Side-chain changes in a minibinder against Rhodobacterales arsenate reductase

The starting design was a 65-residue minibinder, modelled with two helices and the loop between them set against arsenate reductase from Rhodobacterales. All structures and binding outcomes here came from prediction, and none was measured.

Target sequence: MPCLYNYAIKNKIKENFMQLYGLKTCDSCRKARKALQNQQVEYIDVREGQVPDAVLEAALAQFGDALLNRASTTWRGLDEVARASDPLALLKAHPTLMKRPLIVHDGQMTLGWKPDVAAYYAALPGA

Starting binder sequence: QSAIDRELDRLIDDLRRRLENGGGEDDDNFHPSEDFEHLAQMMRENDVSDRVRRKYERLARKYRQ

On binder helix 1, L11 rested against target T73, R76 and G77, while R10, D14 and R18 gathered around target R76. The binder loop reached target S28 through D28, target N69 and K99 through N29, and target C26 and R100 through H31. On helix 2, E34 formed a salt bridge with target R100, and D35, H38 and L39 surrounded target T73. Each trial changed the parent, meaning the best binder up to that point.

Trial 1. L11→R was predicted to be strongly deleterious. The leucine had lain against target T73, R76 and G77, and the arginine variant could not be placed reliably. A long, positive side chain probably suited neither this close fit nor the charge of target R76. The parent was kept.

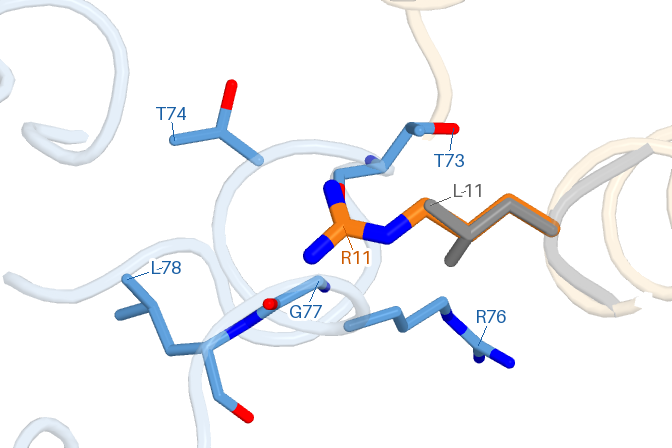
Binder L11→R overlaid on the parent's pose near target T73, T74, R76, G77 and L78, with the old side chain gray, the new one orange and target residues blue. Throughout, dashed lines are the polar contacts of just the one model drawn; the text counts only contacts that most of the models share.

Trial 2. With E7→K, predicted affinity rose. The glutamate on helix 1 had only grazed target R76 and G77, whereas lysine hydrogen-bonded to the G77 backbone. Lysine can donate a hydrogen bond to a backbone carbonyl, and this may have outweighed the loss of packing between binder D14 and target R76. The variant became the parent.

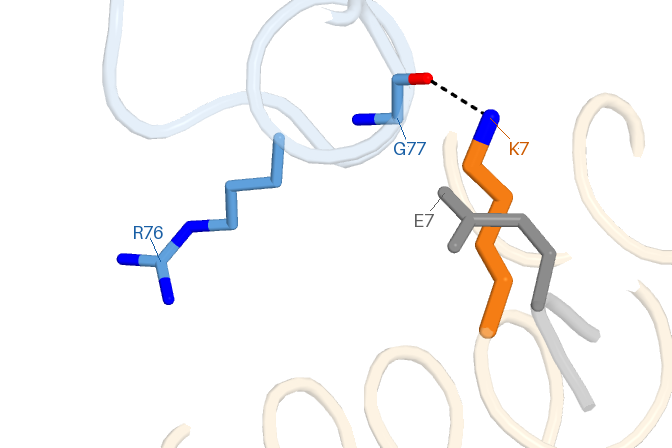
Binder E7→K beside target R76 and G77.

Trial 3. E37→D gave a better predicted binder. Neither acid at this helix 2 position held a steady contact with the target, so the contacts did not explain the gain. D37 was carried forward.

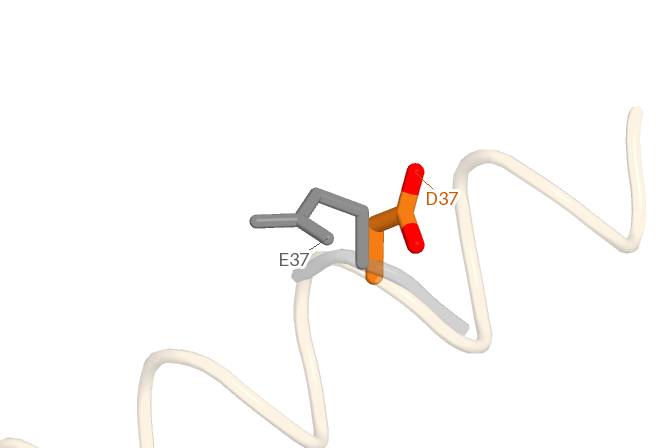
Binder E37→D, with no target residue near enough to be drawn.

Trial 4. L11→H/N29→T sent computed binding sharply down. In the parent, L11 had packed around target T73, R76 and G77, and N29 had touched target K99 while its backbone bonded to target N69. The variant had no dependable pose. A polar ring may have replaced leucine poorly, but the two changes could not be separated, and neither was kept.

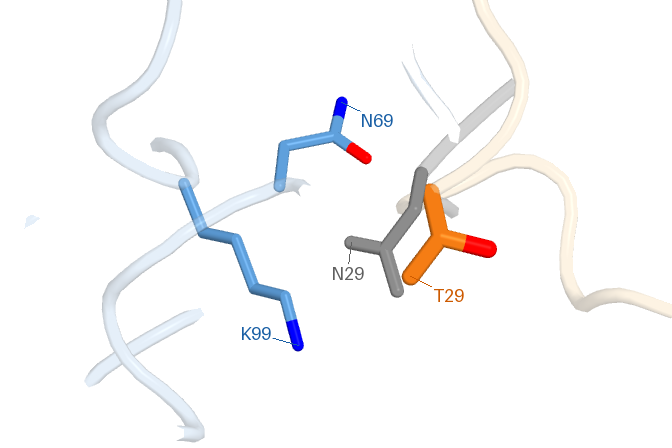
Binder N29→T overlaid on the parent's pose near target N69 and K99.

Trial 5. H31→S was expected to reduce affinity. In this parent the loop histidine only brushed target C26, N69 and R100, and serine instead hydrogen-bonded to target T25. Binder D28, N29 and E34 gained hydrogen bonds to target S28, R100 and T96, respectively, while the N29 backbone lost its bond to target N69. The smaller residue may have let the loop settle less favorably despite the added bonds. H31 stayed.

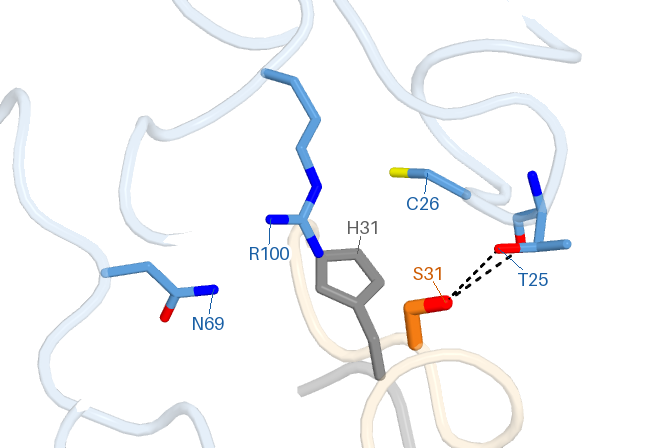
Binder H31→S among target T25, C26, N69 and R100.

Trial 6. D35→L made a much poorer predicted binder. The helix 2 aspartate had packed against target T73 and hydrogen-bonded to both its backbone and its side chain. Leucine can make neither bond, which may be why no convincing complex emerged. The parent stood.

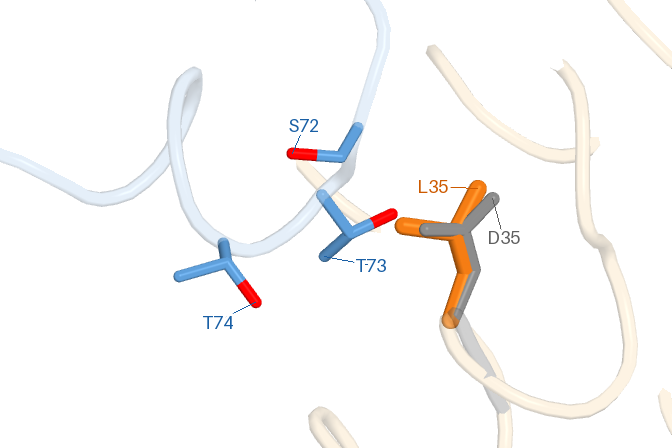
Binder D35→L overlaid on the parent's pose near target S72, T73 and T74.

Trial 7. R18→D/D27→F was expected to enhance affinity. On helix 1, R18 had bonded to the backbone of target A71 but also pressed its positive charge against target R76. Aspartate formed a salt bridge with R76 instead. Binder loop position 27 had no lasting target contact before or after. Elsewhere, binder D26 gained a salt bridge with target K99, binder H38 moved its hydrogen bond from target T74 to T73, and binder R10 came near the like charge of target R83. Turning repulsion into attraction was a plausible cause, although neither change was tested alone. Both entered the parent.

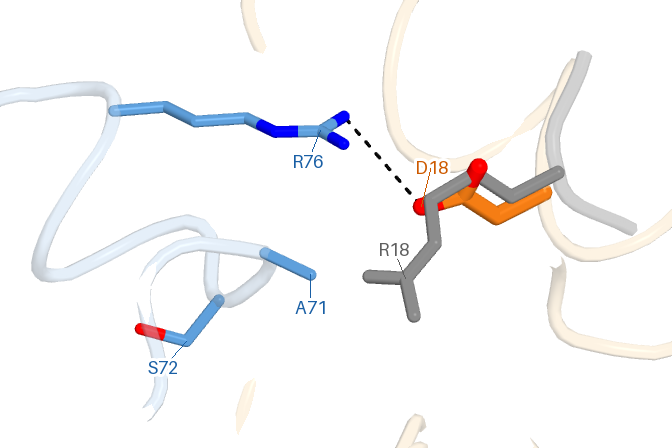
Binder R18→D beside target A71, S72 and R76.

Trial 8. After D35→T, predicted affinity fell steeply. The aspartate's hydrogen bonds to target T73 gave way to an uncertain pose. Threonine is polar but also neutral, branched and shorter in reach, so polarity alone seemed insufficient here. D35 was retained.

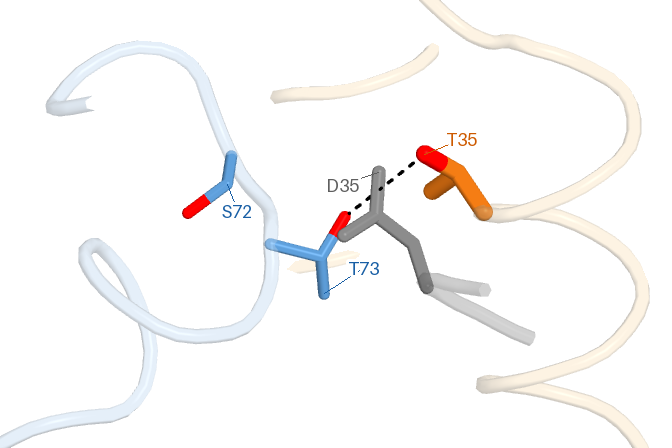
Binder D35→T beside target S72 and T73.

Trial 9. R10→E/H31→I was predicted to be highly deleterious. R10 had bonded to the backbone of target R76, and H31 had lain against target C26 and bonded to target R100. The variant found no reliable placement. Any relief of repulsion near target R83 apparently failed to compensate, though the responsible change was unclear. Both were dropped.

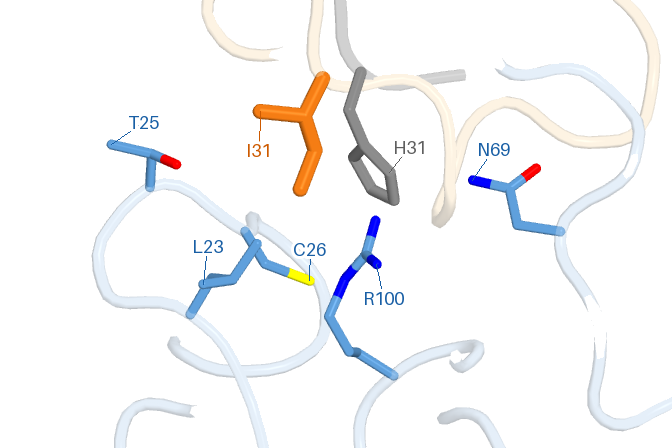
Binder H31→I among target L23, T25, C26, N69 and R100.

Trial 10. With D26→E, computed binding went down. The loop aspartate had formed a salt bridge with target K99, while glutamate merely skimmed target A71. Binder R10 also left the vicinity of target R83. Since the charge was unchanged, the extra length probably carried the carboxylate out of position. The parent was kept.

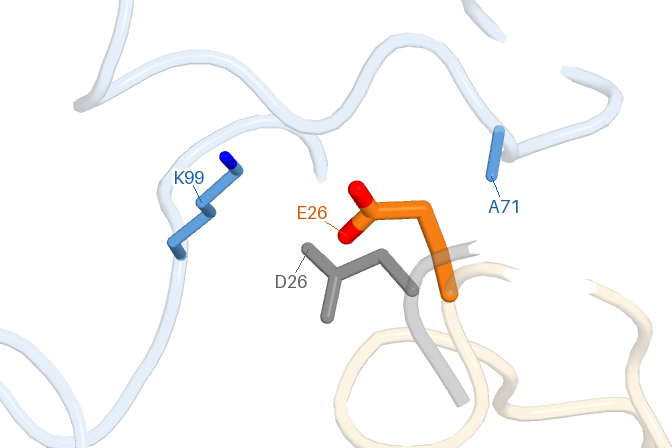
Binder D26→E near target A71 and K99.

Trial 11. L11→I/D18→N was expected to reduce affinity greatly. The parent had used L11 to pack against target T73, R76 and G77 and D18 to pair with R76, and the variant could not be positioned with confidence. Altered branching, loss of charge or both could have been responsible. Neither change was adopted.

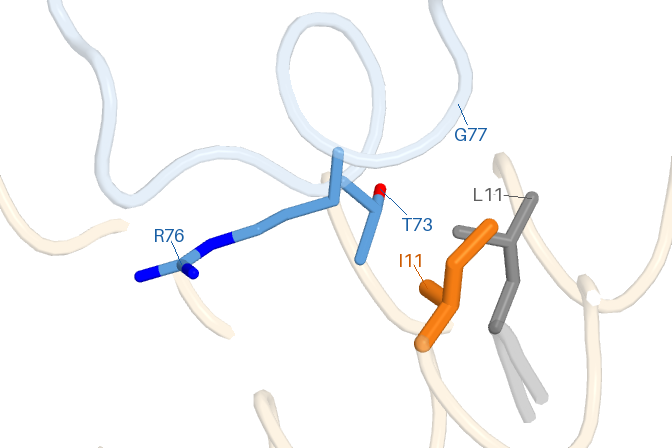
Binder L11→I beside target T73, R76 and G77.

Trial 12. D14→N/D35→G yielded a far poorer predicted binder. D14 had leaned on target R76 and D35 had bonded to target T73, but the variant's placement was unresolved. Removing the side chain at 35 fitted the earlier losses there, and glycine may also have loosened helix 2, although a cost from N14 could not be excluded. The parent remained.

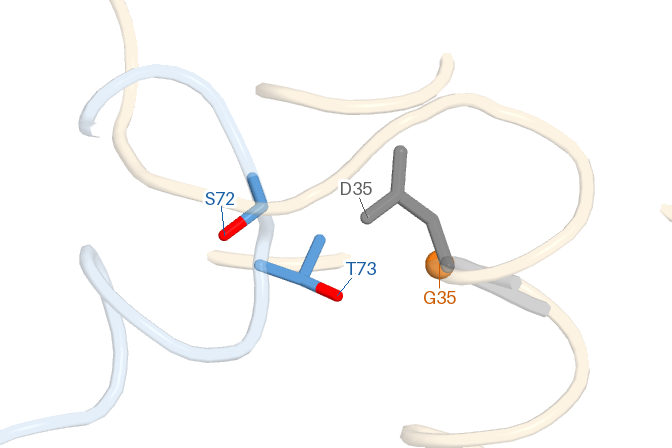
Binder D35→G overlaid on the parent's pose near target S72 and T73.

Trial 13. H38→Y was predicted to be roughly neutral. Tyrosine preserved the packing against target T73 and T74 without the histidine's hydrogen bond to T73. Binder R10 lost both its bond to the target R76 backbone and its closeness to target R83. Ring packing seemed to matter more than the hydrogen bond at this helix 2 position. The parent kept H38.

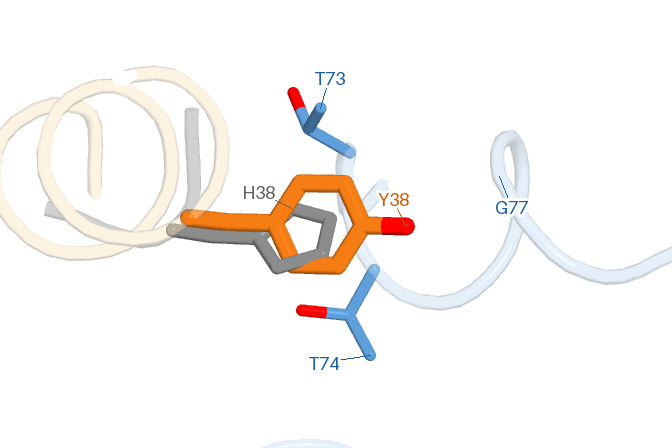
Binder H38→Y beside target T73, T74 and G77.

Trial 14. On introducing N29→E/D35→H, predicted affinity fell a long way. N29 had contacted target N69 and K99, and D35 had held target T73. No trustworthy pose remained to show new contacts. A histidine ring may have fitted the aspartate's site badly, but its effect was not isolated. Both changes were discarded.

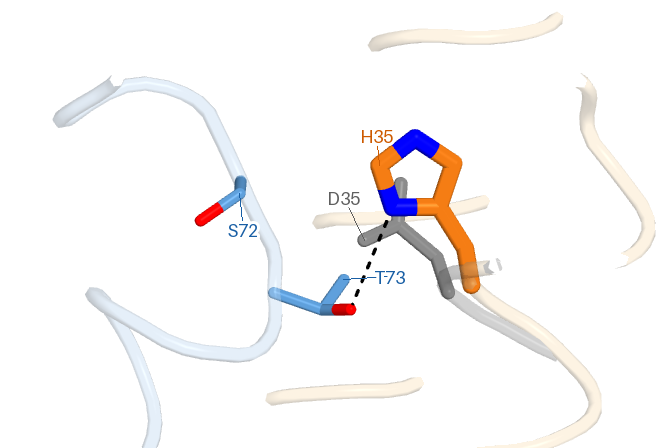
Binder D35→H beside target S72 and T73.

Trial 15. D28→H drove computed binding far down. The loop aspartate had made only glancing contact with target S28 and K114, yet the variant lacked a credible pose. Such light contacts did not explain so large a loss, though attraction to the lysine or an effect on loop shape was possible. D28 stayed.

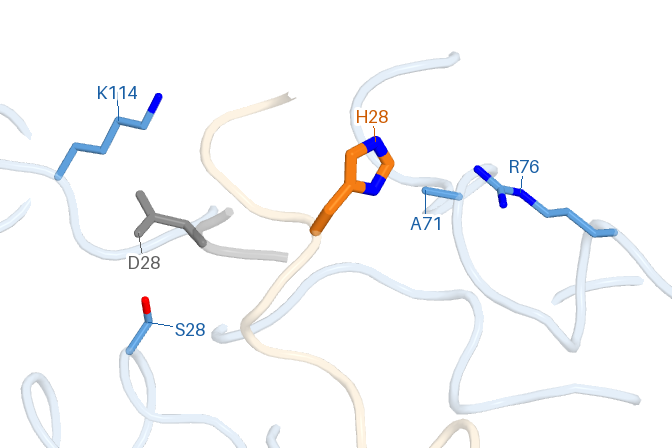
Binder D28→H overlaid on the parent's pose near target S28, A71, R76 and K114.

Trial 16. E34→Q was predicted to be severely deleterious. The glutamate had packed against target L23, hydrogen-bonded to target T25 and formed a salt bridge with target R100. With glutamine, the complex was poorly defined. Because the two side chains are nearly the same size, the result pointed to a need for the negative charge. The parent was unchanged.

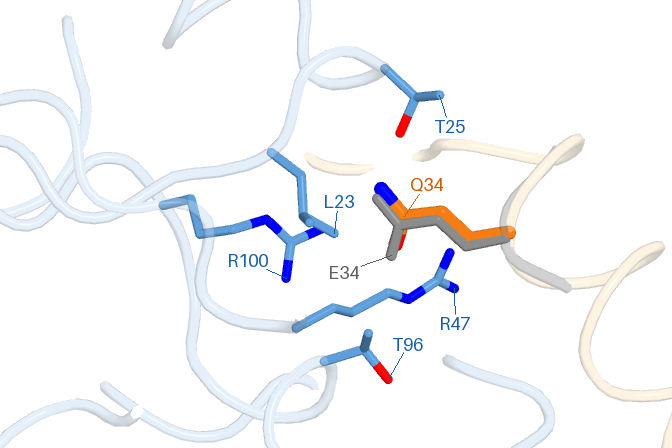
Binder E34→Q overlaid on the parent's pose near target L23, T25, R47, T96 and R100.

Trial 17. D28→Q/H31→M was expected to reduce affinity by a wide margin. Glutamine packed against target K114, which the aspartate had scarcely reached. Methionine kept the histidine's contact with target C26 but lost its hydrogen bond to target R100. Packing apparently could not replace the charge, the hydrogen bond or both, and neither change was kept.

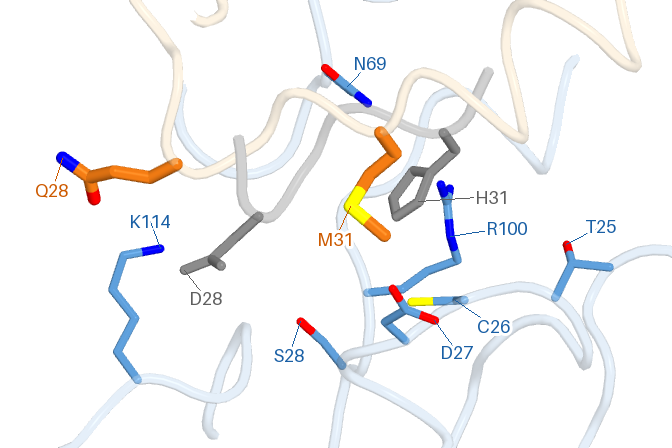
Binder D28→Q/H31→M among target T25, C26, D27, S28, N69, R100 and K114.

Trial 18. N29→Q/D35→Q produced a much poorer predicted binder. The parent's contacts from N29 to target N69 and K99, and from D35 to target T73, gave way to an unreliable pose. Both side chains grew longer and one lost its charge, so either change might have disturbed the fit. The parent was retained.

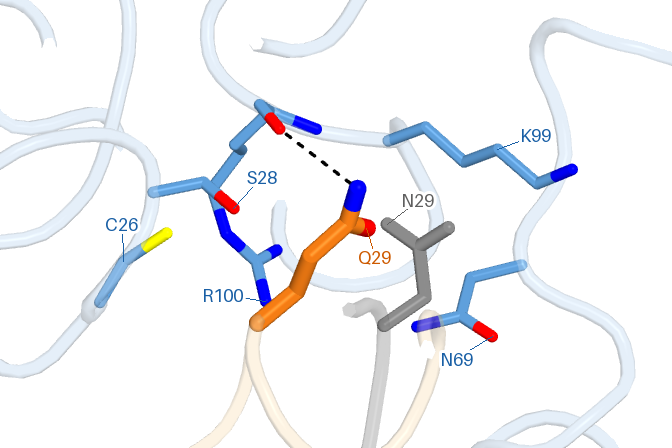
Binder N29→Q among target C26, S28, N69, K99 and R100.

The best design overall came from trial 7 and carried E7→K/R18→D/D27→F/E37→D. It was a far better predicted binder than the start, and its interface was modelled with confidence.

Final binder sequence: QSAIDRKLDRLIDDLRRDLENGGGEDFDNFHPSEDFDHLAQMMRENDVSDRVRRKYERLARKYRQ

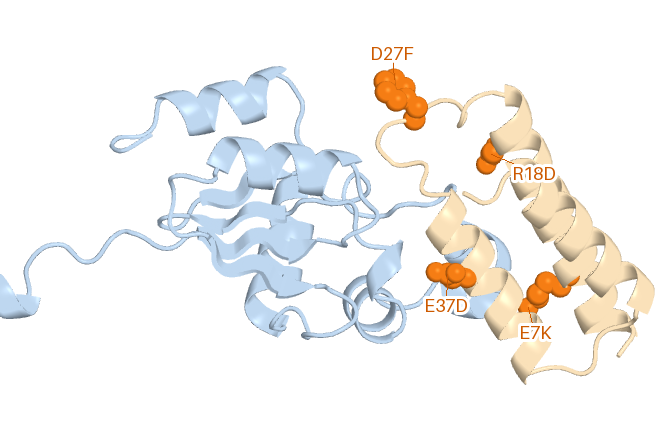
The whole final complex, with the target pale blue, the binder pale orange and the side chains that differ from the start as orange spheres.

The predictions favored a close fit around target T73. Binder position 35 called for aspartate, hydrogen-bonded to that threonine's backbone and side chain, and position 11 for leucine. Every variant that replaced either fared far worse, although several also carried a second change. Binder L39, which was never varied, and a ring at 38, either histidine or tyrosine, completed this patch. Nearby, lysine was favored at binder position 7, where it reached the backbone of target G77.

Around that patch, the predictions favored acids facing the target's basic residues: binder E34 at target R100, binder D26 at target K99 and, on the evidence of a paired change, binder D18 at target R76. They also favored keeping D28 and H31 in the binder loop, and preferred binder D37 for reasons the contacts did not reveal. The changes to avoid were arginine at 11, beside target R76, and neutral replacements for the acids at 28, 34 and 35. Even conservative swaps, such as glutamine at 34 or a longer acid at 26, lowered predicted affinity.